# Editing a helical minibinder against a bacterial winged helix-turn-helix regulator

The surface this binder covered was mostly helical, a stretch of aromatic and aliphatic side chains bordered by acidic ones, with a loop phenylalanine at one side. It belongs to a bacterial winged helix-turn-helix transcriptional regulator. Nothing was measured in a lab: all structures and effects on binding here are predictions.

Target sequence: MNKFDILGNYNTQIEDSIETCIKNVGFSYNEFALFYTLYFSDDGKCTQKQVSDEWFLPKQTVFNICKEYREKGWIELAQSSKDKRERIVCLTSLGKTQVEPAMVKFIKINESAFSKFGEKKSARLFALLDEFSDIYKKQVDNMSPQ

Starting binder, 77 residues: SRAAVERLIAAGRRRVRRLALRAVMFERYAKKQGENKGVSEETKERLRRSAEAFLERVREFAERVEEEARRLLRALE

This is the structural model for those sequences.
């Protein structure tokens, strides 16, 4: 196992923990894609196309999740006056009440991890990654194309 | 075999999902820093461009994953 394999393994472990965190706050990945997008939007609105495009989800997948949560009363659907192809998804008051605790918990766990690790260690970790990234990029940029 | 092809396609799609989550989280971080008065305008712009570039790389990878999936499935016919 070379050093890139070691680095990749640590990244995979962190990715697994993030996915577990999503599950623990009560959502599937596809549900999280929708509600994360809605929660961090300026006015609790997004489009189905935005979720599909940004999260690389099939349009039918996004449509099905929206249908389910409209039936539950968590979202409303409207047609965009600017683009007829766009379905606007709006978080209702009930939806916000259901979604906000999960999103807040998700954010707090992530922030708590860096807080427990420490600002000094975090800055050093990021500086080392930045330095190695620059070194490796230069090695690749300086190679002769074959 | 069909089962091996389907596992390969699923593995590629799982990698896209992981990258998409990171790209969306990076976009949120860049937006938050863009609202932080303690961050220089140069740093705000650099973060914005980096987040956009990362999302574009994920989009290109996602397109290749789906293109390869179509090729592999056709090869089973």
């Amino acid at each position: 196992m070379n050093k890139f394999d070691i680095l990749g393994n640590y990244n995979t472990q962190i990715e697994d923990s993030i996915e577990t965190c999503i599950k623990n706050v009560g959502f599937s990945y596809n549900e999280f894609a929708l509600f994360y997008t809605l929660y961090f939007s300026d006015d609790g609105k997004c489009t189905q196309k935005q979720v599909s495009d940004e999260w690389f989800l099939p349009k039918q997948t996004v449509f099905n999740i929206c249908k389910e949560y409209r039936e539950k009363g968590w979202i409303e659907l409207a047609q965009s006056s600017k683009d007829k192809r766009e379905r606007i998804v709006c978080l209702t008051s009930l939806g916000k009440t259901q979604v906000e605790p999960a999103m807040v918990k998700f954010i707090k766990i992530n922030e708590s991890a860096f807080s427990k690790f420490g600002e000094k260690k975090s800055a050093r970790l990021f500086a080392l990654l930045d330095e190695f990234s620059d070194i490796y990029k230069k090695q690749v940029d300086n190679m002769s194309p074959q | 075999s069909r089962a091996a092809v389907e596992r390969l396609i699923a593995a590629g799609r799982r990698r896209v999902r992981r990258l998409a989550l990171r790209a969306v989280m990076f976009e949120r971080y860049a937006k938050k820093q863009g609202e932080n008065k303690g961050v220089s305008e140069e740093t705000k712009e650099r973060l914005r461009r980096s987040a956009e570039a990362f999302l574009e790389r994920v989009r290109e990878f996602a397109e290749r994953v789906e293109e390869e999936a179509r090729r592999l499935l056709r090869a089973l016919e």

The binder's first helix made most of the contacts, meeting the target's Tyr29, Tyr36, Phe40, Trp55 and Phe106 and forming salt bridges with Glu15, Asp16 and Glu19. Residues from both binder helices gathered around the target's Phe56.

Each candidate was built from, and compared with, the best design so far, called the template. Edited positions always belong to the binder.

## Arg18→Lys + Arg28→Ile

The predicted binding outlook for this pair was negative. Lys18 kept the salt bridges to the target's Asp16 and Glu19 but lost arginine's packing against Glu15. Ile28 touched the target's Tyr36 and Phe40, as Arg28 had. The lost packing or the lost charge at 28 may have mattered.

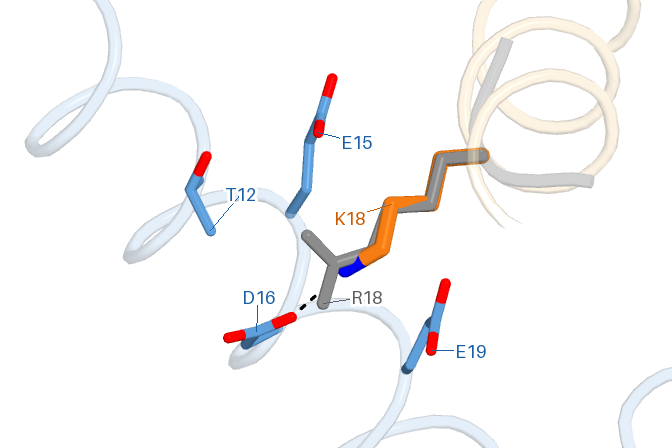
Arg18→Lys near the target's Glu15, Asp16 and Glu19, with the old side chain gray, the new one orange and target residues blue. These views use one predicted model apiece and draw its polar contacts as dashes; the text goes by what most predictions agree on, which may be fewer bonds.

## Arg18→Gly + Val24→Ile

This candidate was modelled as a looser binder than the template. Gly18 gave up both salt bridges and only grazed the target, and glycine also tends to destabilize helices. Ile24 added the target's Glu54 to its existing Tyr36 and Trp55 contacts. Binder Arg17 picked up a salt bridge to the target's Glu19, and binder Leu21 reached its Tyr29, but these gains apparently did not compensate.

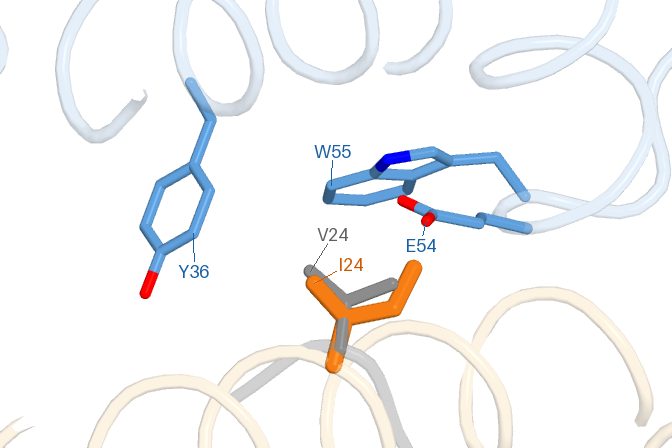
Val24→Ile beside the target's Tyr36, Glu54 and Trp55.

## Arg18→Tyr + Leu21→Lys + Arg28→His + Lys32→Tyr

These edits probably impaired binding severely. The complex could not be placed reliably, leaving no new contacts to read. Leu21 had nestled against the target's Ile22, Phe32 and Trp55, a greasy setting for lysine's charge, while Tyr18 could not replace arginine's salt bridges.

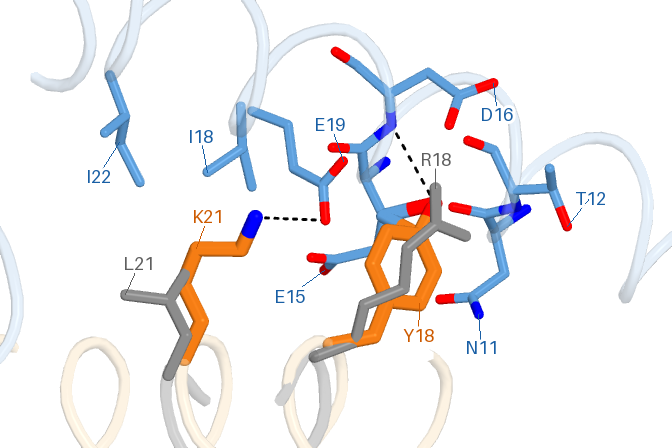
Arg18→Tyr and Leu21→Lys near the target's Glu15, Asp16, Ile18, Glu19 and Ile22.

## Leu21→Val + Arg22→Tyr

Taken together, these edits appeared to favor binding in the model, and the candidate became the template. Val21 made only light contact with the target's Ile18, Tyr29 and Trp55, less than leucine had made. Position 22 traded a salt bridge to the target's Glu15 for packing against Glu15 and Ile18. That nonpolar contact may have helped, or the smaller valine may have let the helix settle. Binder Glu35 also came near the target's like-charged Asp42.

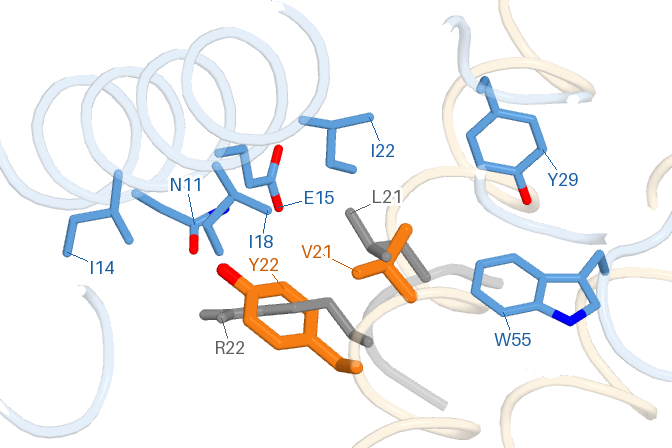
Leu21→Val and Arg22→Tyr among the target's Glu15, Ile18, Ile22, Tyr29 and Trp55.

## Lys31→Glu + Ala62→Leu

With these introduced, predicted affinity fell sharply. No dependable pose emerged. Lys31 had formed a salt bridge with the target's Asp42, which glutamate would be expected to repel. Ala62 had sat against the target's Phe56, where leucine may have been too large.

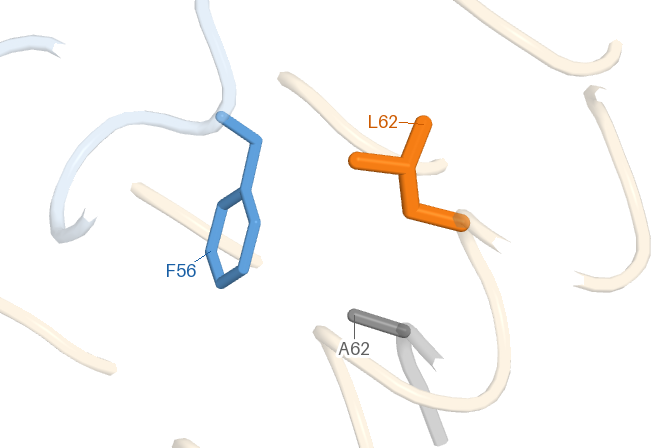
Ala62→Leu next to the target's Phe56.

## Val21→Met + Arg28→Pro + Lys31→Ile + Arg59→Met

The computed outlook was strongly negative, and the binder's placement was uncertain. In this template, Arg28 had paired with the target's Glu54 and Lys31 with its Asp42, and neither replacement could form a salt bridge. Proline, lacking a backbone hydrogen-bond donor, may also have disrupted the main binding helix.

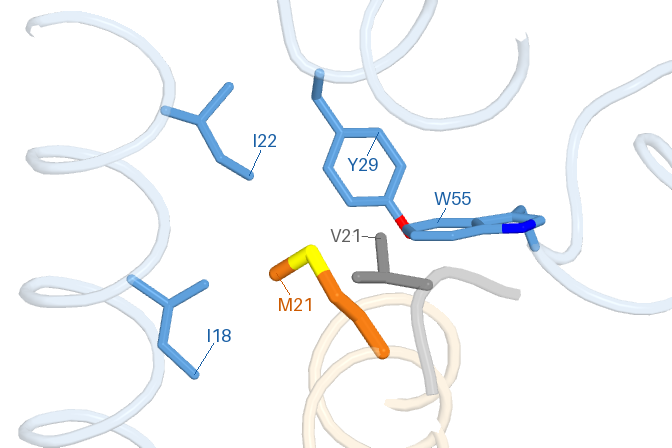
Val21→Met among the target's Ile18, Ile22, Tyr29 and Trp55.

## Tyr22→His + Lys31→Thr + Arg59→Gln + Ala62→Leu

This combination was predicted to bind far more loosely than the template. It gave no trustworthy complex. Once again the charge facing the target's Asp42 was removed and bulk was added beside its Phe56. Histidine also offered a more polar ring to the target's Ile18, so several explanations remained open.

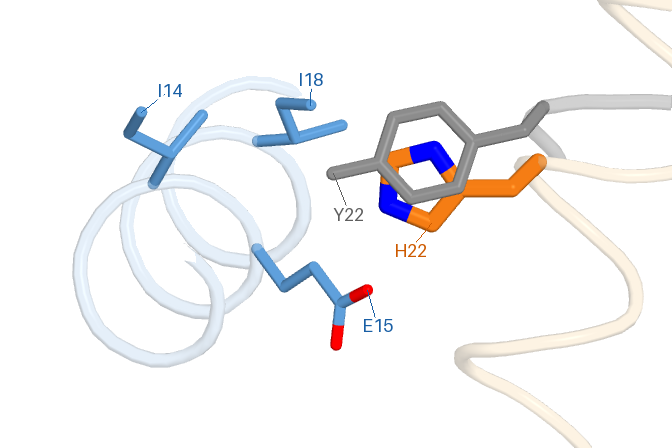
Tyr22→His near the target's Ile14, Glu15 and Ile18.

## Arg17→Lys + Val21→Met + Met25→Lys + Arg28→Tyr

These edits probably weakened binding greatly. The model found no convincing way to seat the binder. Met25 had rested on the target's Phe106, and putting a charge on that hydrophobic contact was a plausible cost. Met21 and Tyr28 could also have crowded the interface.

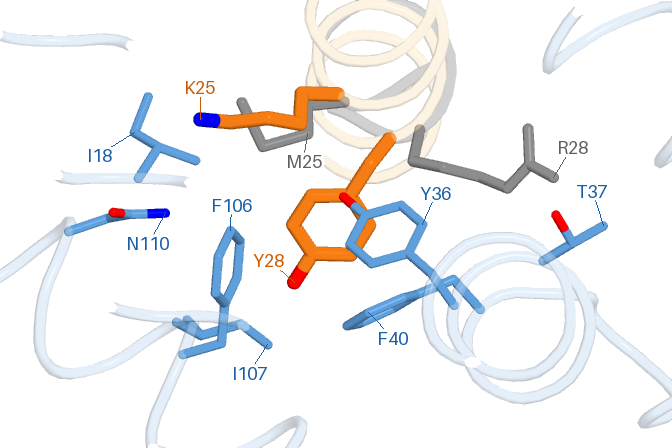
Arg28→Tyr and Met25→Lys near the target's Tyr36, Phe40, Phe106 and Ile107.

## Ala20→Pro + Arg59→Lys

As a pair, these appeared to disfavor binding heavily in the prediction. The pose was again unresolved. Ala20 had been tucked against the target's Trp55 and Phe56, and proline there could distort the helix at the heart of the interface. Lysine at 59, by the target's Phe56, was chemically the milder edit.

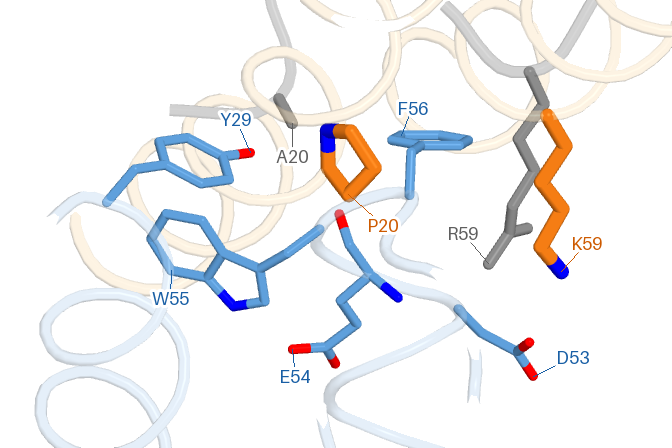
Ala20→Pro and Arg59→Lys, laid onto the template's pose, near the target's Trp55 and Phe56.

## Arg17→Phe + Arg18→Gln + Val21→Ala + Val24→Ile

With these in place, modelled affinity dropped steeply. No reliable contacts could be assigned. Arg17 had lain against the target's Tyr29, and Arg18 had paired with its Glu15, Asp16 and Glu19. Removing both charges near this acidic patch may have been costly, although the two valine edits could have contributed.

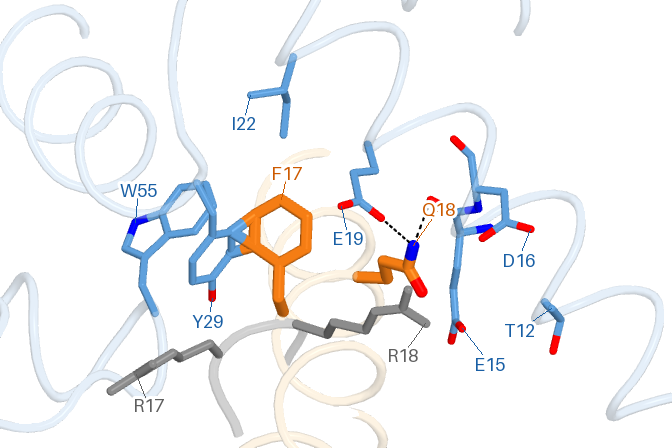
Arg18→Gln and Arg17→Phe near the target's Glu15, Asp16, Glu19 and Tyr29.

## Arg17→Tyr + Val24→Thr

The predicted outlook here was unfavorable. Tyr17 still touched the target's Tyr29 and reached Leu57, but arginine's hydrogen bond involving the backbone was gone. Thr24 kept the target's Tyr36 and Trp55 while losing Glu54. Threonine resembles valine in shape, but its hydroxyl may have suited those aromatic neighbors poorly.

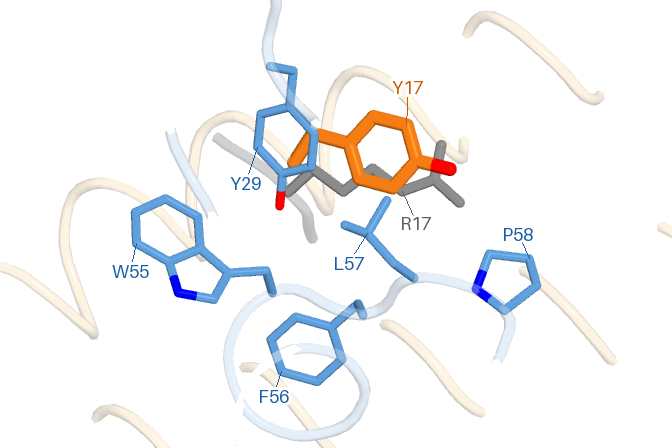
Arg17→Tyr beside the target's Tyr29, Trp55 and Leu57.

## Arg18→Ala + Ala23→Ser + Glu27→Lys + Arg59→Lys

This candidate was computed to bind more tightly and became the new template. Glu27 had made no lasting contact, whereas Lys27 formed a salt bridge with the target's Glu54, a plausible source of the gain. Ala18 gave up three salt bridges but still touched the target's Glu15, and binder Arg17 took over the pairing with Glu19. Ser23 stayed off the interface, and Lys59 remained on the target's Phe56.

Arg18 was therefore dispensable in this setting. The retention of Lys59 also pointed to proline as the likelier problem in Ala20→Pro + Arg59→Lys.

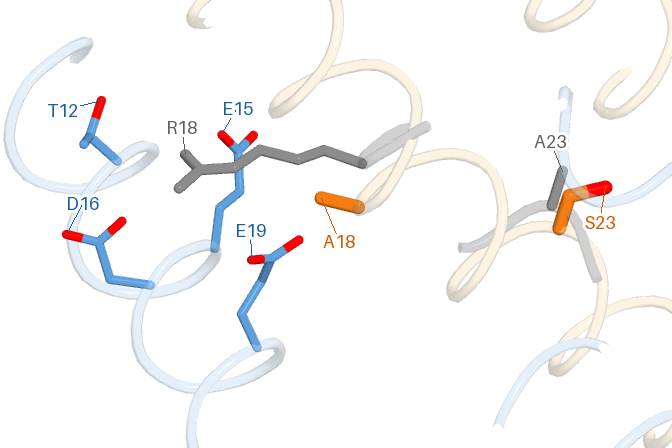
Arg18→Ala and Ala23→Ser, shown with the target's Thr12, Glu15, Asp16 and Glu19.

## Val21→Trp + Arg28→Leu

These two probably damaged binding badly. Val21 had touched only the target's Ile18, while Trp21 reached Glu15, Ile18, Ile22, Tyr29, Phe32 and Trp55. But the whole binder shifted. Position 28 moved from the target's Phe40 to Ile107, binder Ala20 left the target's Trp55, and binder Arg15 lost its salt bridge to Glu15. The large ring seemed to win its contacts by displacing the helix.

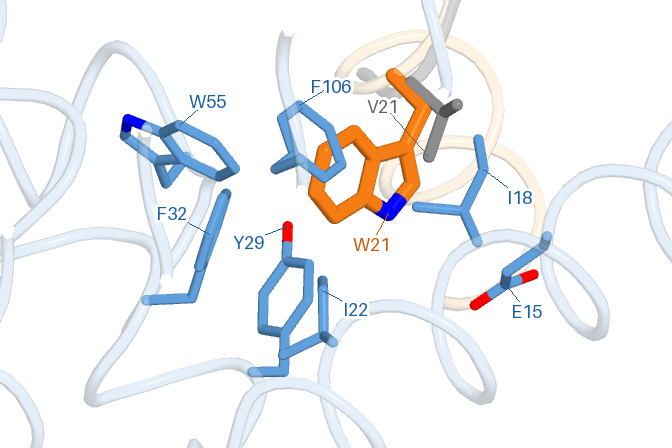
Val21→Trp among the target's Ile18, Ile22, Tyr29, Phe32 and Trp55, with the old binder laid onto the new pose.

## Tyr22→Leu + Thr43→Glu + Leu55→Phe + Glu68→Arg

Together, these appeared to strengthen modelled binding, and all were carried into the next template. Binder Leu55 had only brushed the target's Phe56, whereas the new phenylalanine packed against both Phe56 and Glu54. Leu22 kept tyrosine's contact with the target's Ile18, and positions 43 and 68 stayed clear of the target. Fuller packing at 55 was the most visible explanation, though it was not tested alone.

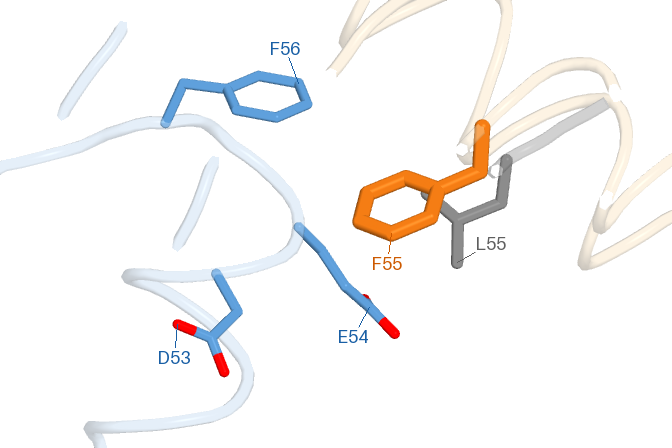
Leu55→Phe beside the target's Asp53, Glu54 and Phe56.

## Ala20→Asn + Arg28→Asn + Lys31→Leu + Glu35→Met

With these introduced, expected affinity fell a long way. Asn20 made hydrogen bonds to the target's Tyr29 and the backbone of Glu54, but lost alanine's contact with Trp55. Asn28 kept the target's Phe40 and lost Tyr36. Met35 removed a like-charge pairing with the target's Asp42, but Leu31 removed the salt bridge to it. The new hydrogen bonds apparently could not repay these losses.

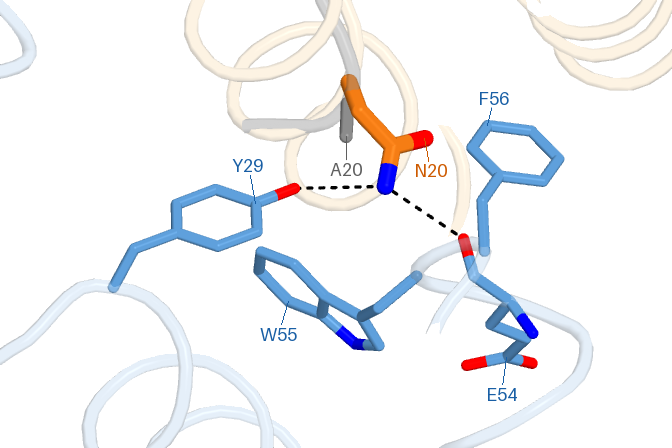
Ala20→Asn among the target's Tyr29, Glu54, Trp55 and Phe56.

## Gly12→Ala + Arg17→Gln + Arg49→Glu + Glu60→Ala

The predicted outlook was roughly neutral, so the template stayed. Gln17 lost the salt bridge to the target's Glu19 while keeping contact with Tyr29. The other positions had no persistent target contacts before or after. That salt bridge seemed expendable, unless the other edits offset its loss.

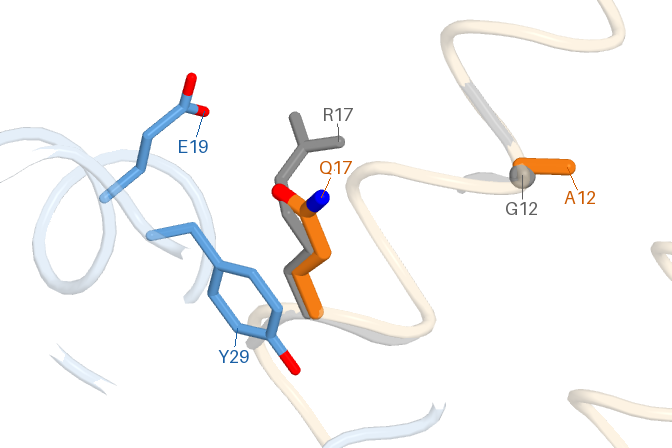
Arg17→Gln and Gly12→Ala, shown with the target's Glu19 and Tyr29.

## Arg17→Gln + Ser23→Ala + Arg28→Gln + Ala53→Glu

This candidate was modelled as about as tight a binder as the template, which was retained. Gln17 again kept the target's Tyr29 without the salt bridge. Gln28 held the target's Phe40 but lost Tyr36, and binder Lys31 gained a hydrogen bond to the backbone of Phe40, perhaps compensating. Positions 23 and 53 remained outside the interface.

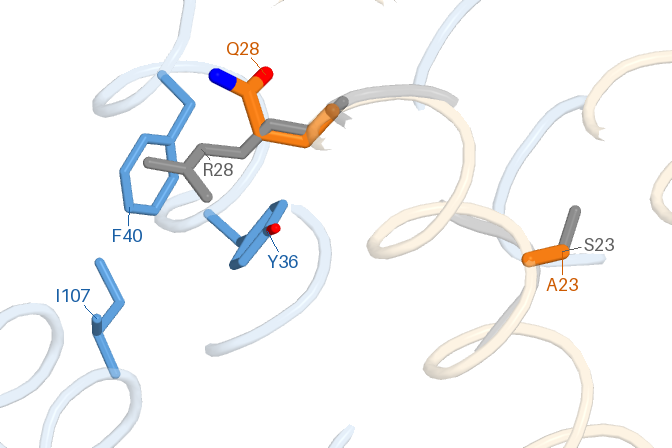
Arg28→Gln and Ser23→Ala, shown with the target's Tyr36, Phe40 and Ile107.

## Arg17→Ser + Phe55→Met

This pair probably impaired binding, and it was not kept. Ser17 still touched the target's Tyr29 but lost Glu19. Met55 retained the target's Glu54 and lost Phe56. Since glutamine at 17 had shed the same salt bridge without evident cost, the missing aromatic contact was the stronger suspect, although serine's short side chain may have contributed.

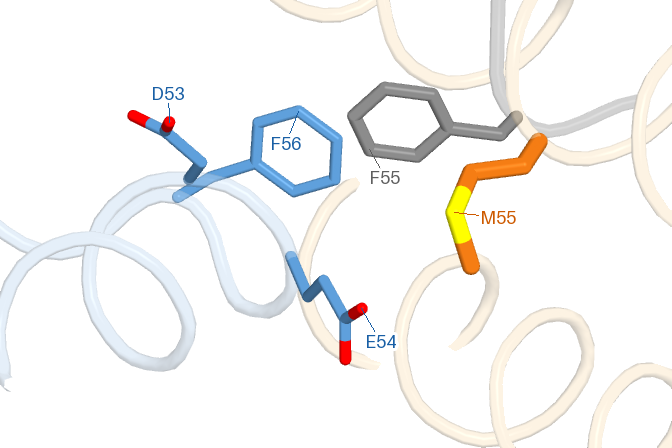
Phe55→Met beside the target's Asp53, Glu54 and Phe56.

## The final design and what this target wants

The best design was the template established by Tyr22→Leu + Thr43→Glu + Leu55→Phe + Glu68→Arg. It was predicted to bind far better than the start, with a confidently modelled interface.

Final sequence: SRAAVERLIAAGRRRVRALAVLSVMFKRYAKKQGENKGVSEEEKERLRRSAEAFFERVKEFAERVEERARRLLRALE

Relative to the start, it carried Arg18→Ala + Leu21→Val + Arg22→Leu + Ala23→Ser + Glu27→Lys + Thr43→Glu + Leu55→Phe + Arg59→Lys + Glu68→Arg.

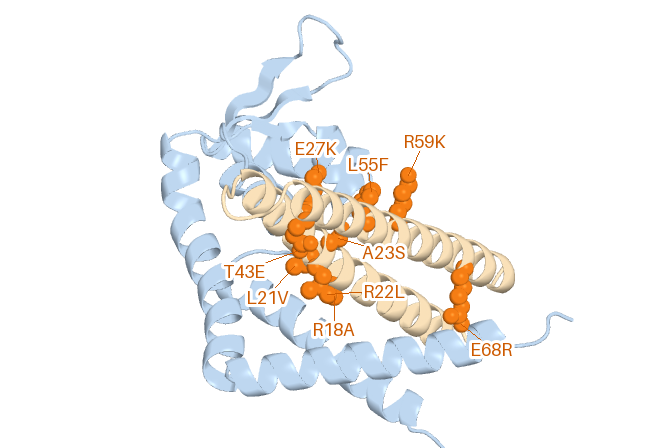
The final complex, with the target pale blue, the binder pale orange and side chains that differ from the start as orange spheres.

Because edits always came in groups, the preferences at individual positions are inferences. The predictions favor a compact, nonpolar face on the binder's first helix: Ala20 against the target's Trp55 and Phe56, Val21 and Leu22 against Ile18, Val24 against Tyr36 and Trp55, and Met25 against Phe106. They also favor enclosing the target's Phe56 with binder Val16, Val58, Lys59, a small Ala62 and an aromatic residue at 55.

Around that core, they favor binder Lys27 facing the target's Glu54 and Lys31 facing its Asp42. Every candidate that replaced Lys31 fared far worse. Binder positions 17 and 28, against the target's Tyr29 and Phe40, suited long polar side chains, either arginine or glutamine. Alanine sufficed at 18, with binder Arg15 and Arg17 pairing with the nearby acids.

The predictions argue against proline in the binding helix, charged or polar replacements in the nonpolar core, and extra bulk at 21 or 62. Added contacts did not rescue candidates that shifted the binder or gave up established packing and salt bridges.